# Designing a minibinder for archaeal elongation factor 1-beta

The target is archaeal elongation factor 1-beta: MGIAAVKIKIMPTSPEVDLERIEETAKELVESMGGKNCNFEEEPIAFGLKAIIAFFAWPEELELEDLEDSLNSIEDVSSIQVIDMRRALG

The starting binder is: SEIARFIRRIDRLMRRAEQVQNPRLRNFVMQILRRIKRFLENLSEDGLEEAKKDIEAALKYLEEILENYERRRRRRRRRRRRRRRSR

Predicted starting complex, target first:
Amino acid sequence: MGIAAVKIKIMPTSPEVDLERIEETAKELVESMGGKNCNFEEEPIAFGLKAIIAFFAWPEELELEDLEDSLNSIEDVSSIQVIDMRRALG
Amino acid sequence: SEIARFIRRIDRLMRRAEQVQNPRLRNFVMQILRRIKRFLENLSEDGLEEAKKDIEAALKYLEEILENYERRRRRRRRRRRRRRRSR
Repeated sequence: MGIAAVKIKIMPTSPEVDLERIEETAKELVESMGGKNCNFEEEPIAFGLKAIIAFFAWPEELELEDLEDSLNSIEDVSSIQVIDMRRALG
Repeated sequence: SEIARFIRRIDRLMRRAEQVQNPRLRNFVMQILRRIKRFLENLSEDGLEEAKKDIEAALKYLEEILENYERRRRRRRRRRRRRRRSR
């Protein structure tokens, strides 16, 4: 019955997409599906590439797969990768 | 050389990217790969040391995009079999 700290990398389809819109949509999805305290950082990579890093608390008993599918369906998102998942109480 | 190794990695990624059936995603990945390849072809060994981290980060980013695309295709096959939604 624990809580995980989850970090997800969201990769847009081009450097010119509206990152704020993606973040707003992602926050709504995360929090509607069981997550809490969803926040974002934008990470410039190189060669015009950018990533959005989502941070949120997630109940360990819930599957993350459905969230990943929903996030991949956001317009202008090219891929979703869970990059960290740690027990928050542990 | 280390430049040659990066170029070979890019060529392999281009071949993987050609398998992507979503034209918008394929073109995005290919455009960036061509840009990195061109950058490497005009680079001295001294310039490589300064740019190496950026090149590695960009290639890793594109590899993750391709891997995620390929994984999602495998998951769609599994979900169709498991869920058996209307046919």

Nothing here is measured: every structure and every effect on binding is a model's prediction.

## R24L, I55V, E64Q and R83F

Do these edits undermine the predicted binding of the starting design, our baseline? No, the variant keeps pace, and the baseline stays.

On binder helix 2, L24 gives up the arginine's salt bridge to target D76. On helix 3, V55 still rests against target F47, Q64 keeps target Q81 but leaves M11, and position 83 makes no steady contact either way. Binder R72 gains a salt bridge to target D69, which may offset the losses.

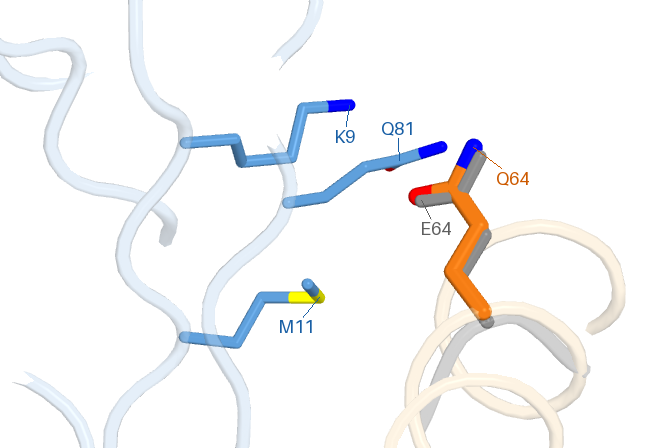
E64Q beside target K9, M11 and Q81, with the old side chain gray, the new one orange and target residues blue. Only one of the repeated predictions is pictured each time, with dashes for its possible hydrogen bonds; some don't hold up in repeat predictions, and the text doesn't count them.

## R35K and N68Y

Do R35K and N68Y raise predicted binding? They don't; they lower it, and are dropped.

Lysine at binder position 35 still touches target F47 but loses the arginine's hydrogen bond to its backbone. Y68, like the asparagine, bonds to target N72 and lies against S79. The lost bond or the bulkier ring could be responsible.

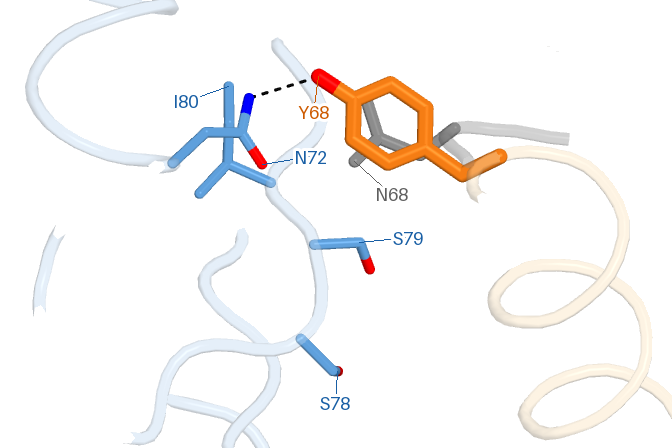
N68Y with target N72, S78, S79 and I80.

## R24H and Y61L

Should R24H with Y61L be considered a gain-of-binding variant? No, it is predicted to lose binding, so the baseline stands.

The model cannot place this variant reliably, leaving its contacts unknown. In the baseline, binder Y61 lies against target M11, I45, L49 and K50 and hydrogen-bonds to the K50 backbone. Leucine lacks both the ring and the hydroxyl. Since R24 was replaced earlier without a net cost, Y61L is the likelier cause.

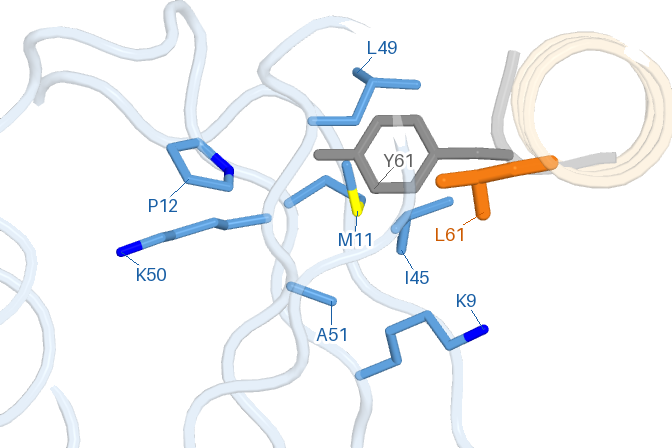
Y61L among target M11, I45, L49 and K50.

## F28Y and D54I

Would this variant outcompete the baseline? No, it is predicted to lose by a wide margin, and is discarded.

Again, no dependable binding arrangement emerges. In the baseline, binder F28 nestles against target T13, S14 and L49, while D54 touches target A46. An added hydroxyl or a branched, nonpolar replacement for aspartate might disturb the fit, but the trial cannot separate them.

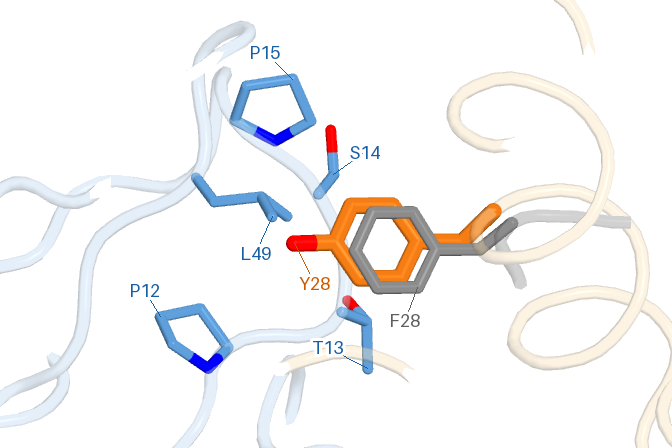
F28Y near target T13, S14 and L49.

## L25V, I55V, I65V and R72Y

Is predicted binding preserved with these edits? Preserved and greatly improved: the variant becomes the baseline.

Binder V25 settles against target S78, which leucine only grazed. V55 and V65 keep their contacts with target F47 and M11. Y72 lies across target D69 as well as N72. Binder R24 and R79 also gain salt bridges to target E75 and D66, though binder E64 leaves target Q81. Three smaller side chains may let the helices seat better, but no single edit can take the credit.

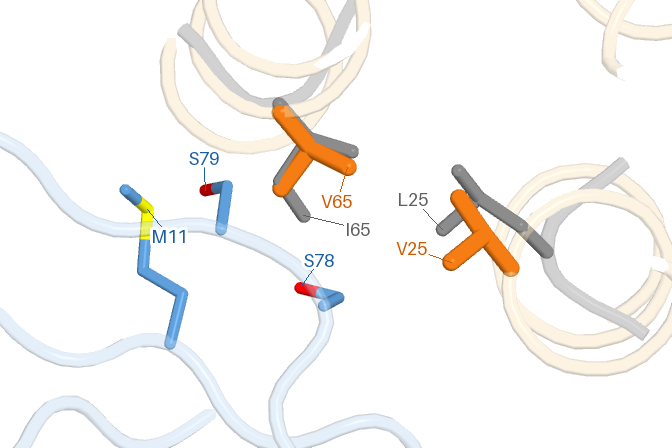
I65V and L25V with target M11, S78 and S79.

## D54E and Y61H

Do D54E and Y61H undermine the baseline's predicted binding? Yes, severely, and neither is kept.

Binder E54 reaches farther, adding contact with target F47 and a hydrogen bond to its backbone. H61 keeps target M11 and I45 but loses L49 and K50, including the backbone bond. Salt bridges to target E75 and K9 also disappear. Despite new hydrogen bonds elsewhere, the smaller ring seems a poor substitute for tyrosine.

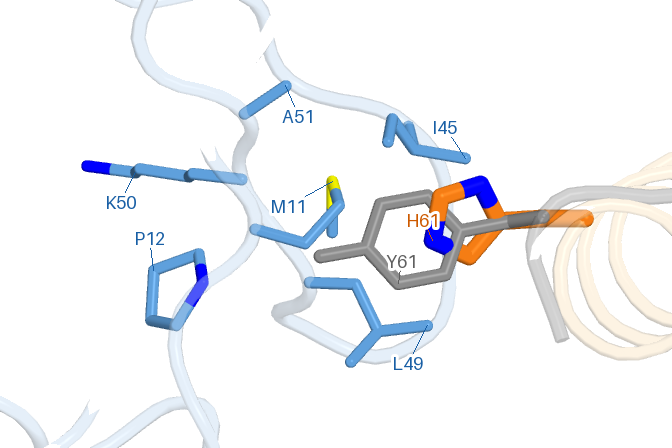
Y61H with target M11, I45, L49 and K50.

## N22K

Does N22K raise predicted binding? It does, and it joins the baseline.

This binder loop position has no steady target contact as asparagine, and lysine merely brushes target N72. So little contact does not explain the gain. A positive charge may suit the target's acidic surface.

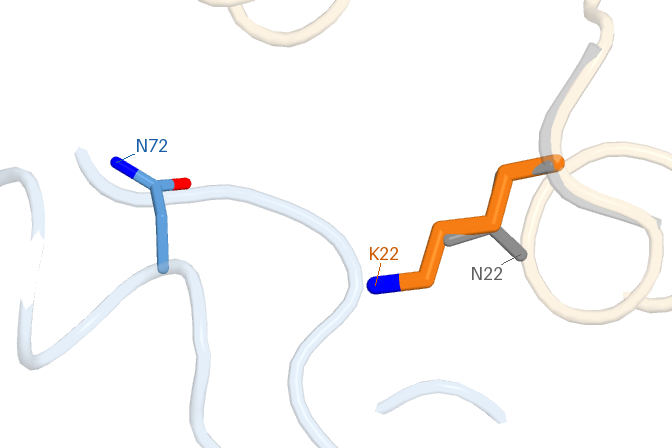
N22K near target N72.

## K53E and R79K

Should K53E with R79K count as a gain-of-binding variant? No, the predicted effect is neutral, and the baseline stays.

Binder position 53 makes no steady target contact with either charge. Further along helix 3, K79 keeps the salt bridge to target D69 and trades E65 for D66. This acidic patch apparently accepts either positive side chain at position 79.

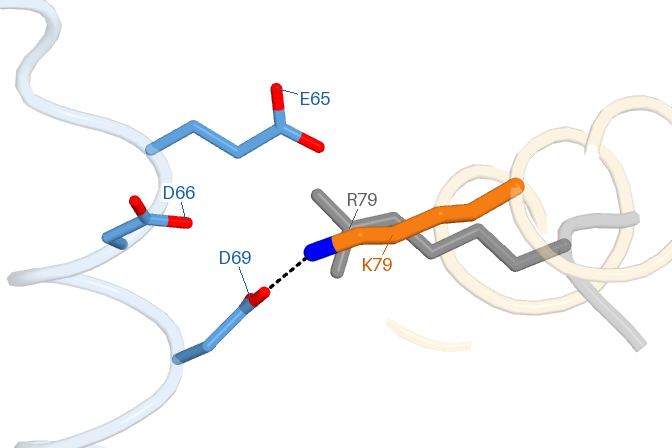
R79K facing target E65, D66 and D69.

## D54A

Would D54A outcompete the baseline? Plausibly not; they are evenly matched in the model, so aspartate stays.

Binder D54 rests on target A46, whereas alanine only skims A46 and F47. This lone edit suggests that the carboxylate contributes little.

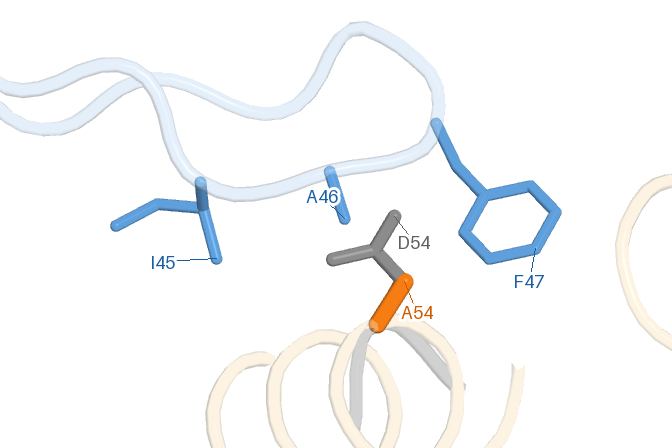
D54A beside target I45, A46 and F47.

## N68D and R79K

Is predicted binding preserved with N68D and R79K? No, it is sharply reduced, and both are set aside.

Binder D68 keeps target S79, exchanges Q81 for I80 and bonds to the I80 backbone. K79 repeats its earlier salt bridges, while binder I32 loses target P15. Because R79K was tolerated before, suspicion falls on N68D: a negative charge near the target's acidic helix may cost more than a hydrogen bond returns.

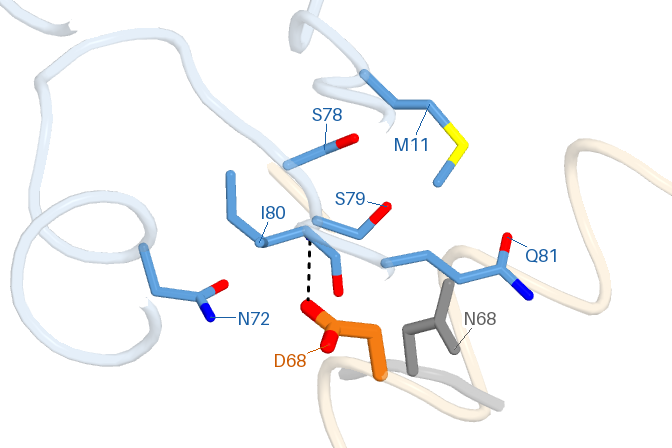
N68D with target N72, S79, I80 and Q81.

## I36L, F39I, R75H and R79Q

Do these edits undermine the baseline's predicted binding? Yes, they do, and none is carried forward.

Binder L36 and I39 both maintain contact with target F47. On helix 3, however, H75 and Q79 replace salt bridges to target E65 and D69 with hydrogen bonds to E65 alone. Losing two positive charges opposite an acidic patch is a plausible cause.

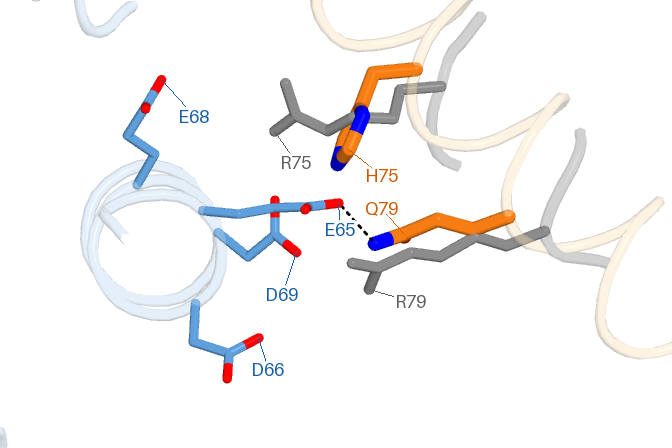
R75H and R79Q opposite target E65, D66, E68 and D69.

## V25L, D54E, A57G and Y61E

Do these edits raise predicted binding? They don't; they lower it greatly, and the baseline holds.

Binder E61 forms a salt bridge with target K9 and keeps I45 and L49, but loses M11 and K50. The new charge pair probably cannot replace the ring's broad contact. Binder L25 still meets target S78, E54 loosens from A46, and G57 loses a faint touch on I45. Glycine may also destabilize helix 3.

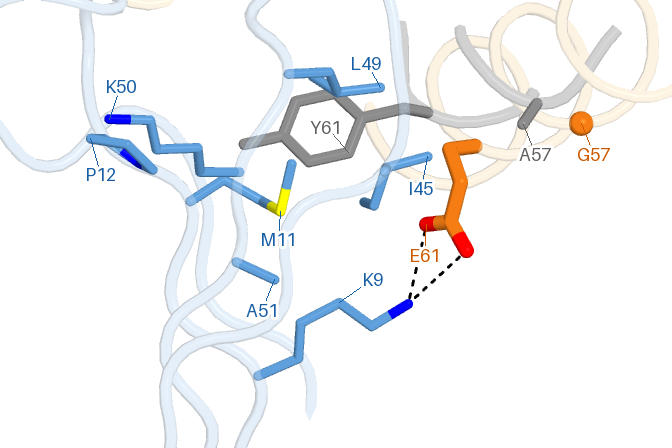
Y61E and A57G with target K9, M11, I45, L49 and K50.

## R24Y, R35H, F39L and R75K

Should this be considered a gain-of-binding variant? No, it shows a large predicted loss, and is dropped.

Binder Y24 gives up salt bridges to target E75 and D76 and only grazes T13. K75 pairs with target E68 instead of E65 and D69. H35 remains marginal and L39 still touches target F47. Binder F28, I32 and Y61 each lose a contact too, suggesting that the damage spreads beyond the lost charge pairs.

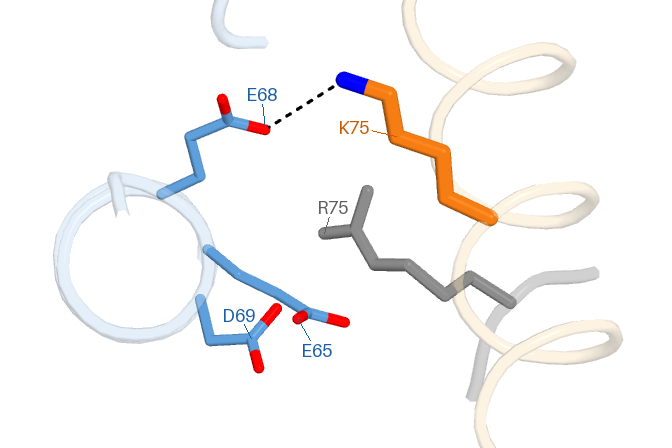
R75K near target E65, E68 and D69.

## V65H and R75N

Would this variant outcompete the baseline? No, it is expected to fall far behind, so neither edit stays.

Binder H65 keeps target M11 and adds a hydrogen bond to S78, but N75 loses all steady contact with the acidic helix. Binder R24 also loses both salt bridges, and F28 leaves target S78. The larger histidine may displace helix 2, compounding the missing charge at position 75.

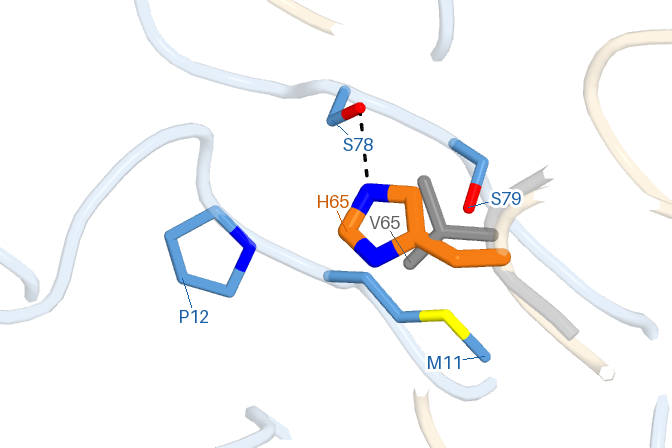
V65H beside target M11, S78 and S79.

## I32M and Y69R

Is predicted binding preserved with I32M and Y69R? Preserved and improved, making this the new baseline.

Binder M32 touches target P15 and L49, as isoleucine did. Binder Y69 had no steady target contact, but arginine reaches target S79 and hydrogen-bonds to the S78 backbone. Binder R24 also gains contact with target T13. Arginine's reach is an appealing explanation, although the flexible methionine may contribute.

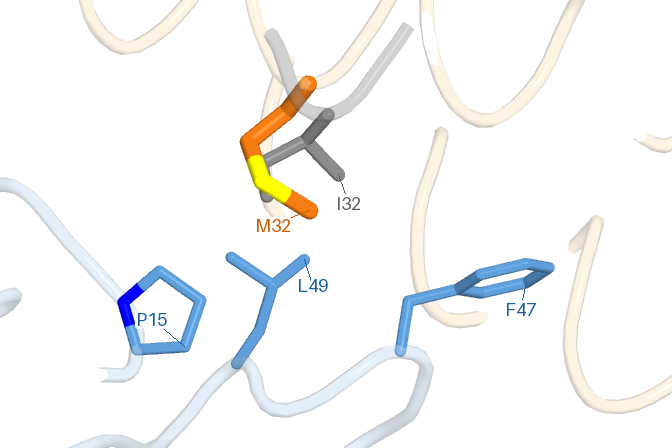
I32M with target P15, F47 and L49.

## F28Y, R35Y, F39Y and V65E

Do these edits undermine the baseline's predicted binding? Yes, heavily, and all are rejected.

Binder Y28 trades target S78 for P15, which binder M32 loses, and binder R24 packs less extensively. Y35 and Y39 both lie against target F47. The glutamate at binder position 65 bonds to target S78, but puts a charge against nonpolar M11. As with histidine there, the bond may not repay the extra size and polarity.

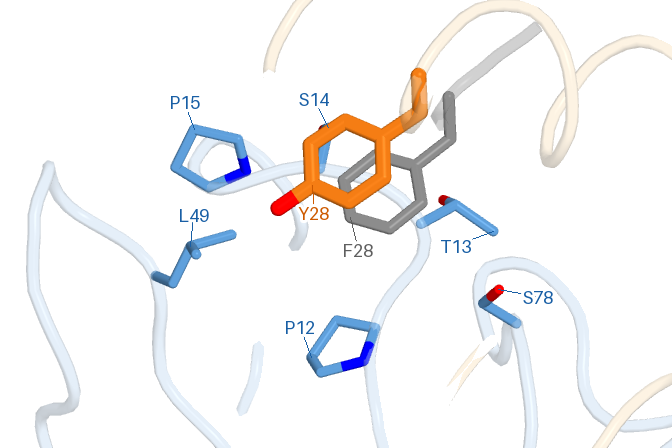
F28Y among target T13, S14, P15, L49 and S78.

## Y72F

Does Y72F raise predicted binding? It doesn't; binding is flat, and tyrosine stays.

Both rings at binder position 72 lie against target D69 and N72, so the hydroxyl appears dispensable.

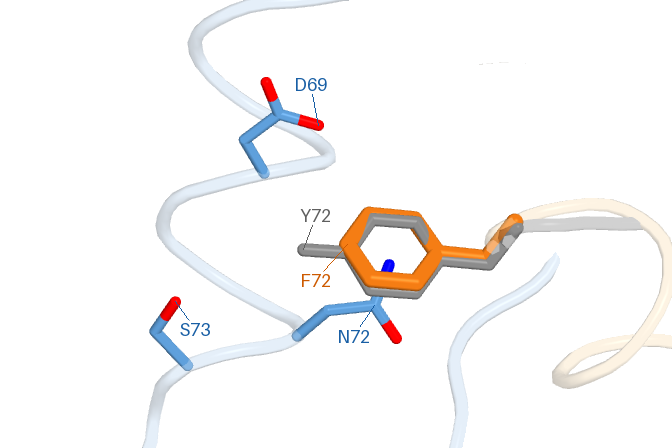
Y72F beside target D69, N72 and S73.

## What the target wants from a binder

The best design carries N22K, L25V, I32M, I55V, I65V, Y69R and R72Y, and is predicted to bind far better than the start: SEIARFIRRIDRLMRRAEQVQKPRVRNFVMQMLRRIKRFLENLSEDGLEEAKKDVEAALKYLEEVLENRERYRRRRRRRRRRRRRSR

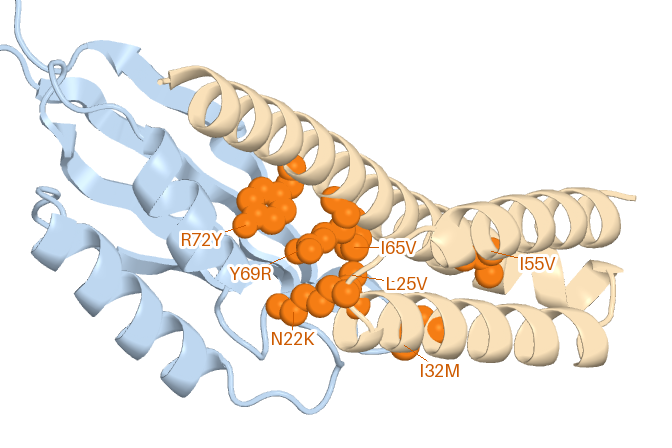
The final complex, with the target pale blue, the binder pale orange and side chains that differ from the start as orange spheres.

The predictions favor a largely nonpolar center. Binder Y61 spans target M11, I45, L49 and K50, binder F28 and M32 meet target L49 and the T13–P15 loop, and binder I36, F39, V55 and A58 surround target F47. Small valines suit binder positions 25 and 65.

Around this center, they favor positive side chains: binder R24 for target E75 and D76, R75 and R79 for the acidic helix, R69 near target S78, and K22 in the binder loop. Binder position 68 does best as asparagine, 72 accepts tyrosine or phenylalanine, and 54 tolerates alanine.

The predictions argue against replacing binder Y61 or R75, adding a hydroxyl at 28, placing a large polar residue at 65, or making 68 acidic. These warnings come from combined edits, so they remain inferences, but they share a lesson: a new hydrogen bond often fails to make up for disturbed packing or lost charge pairing.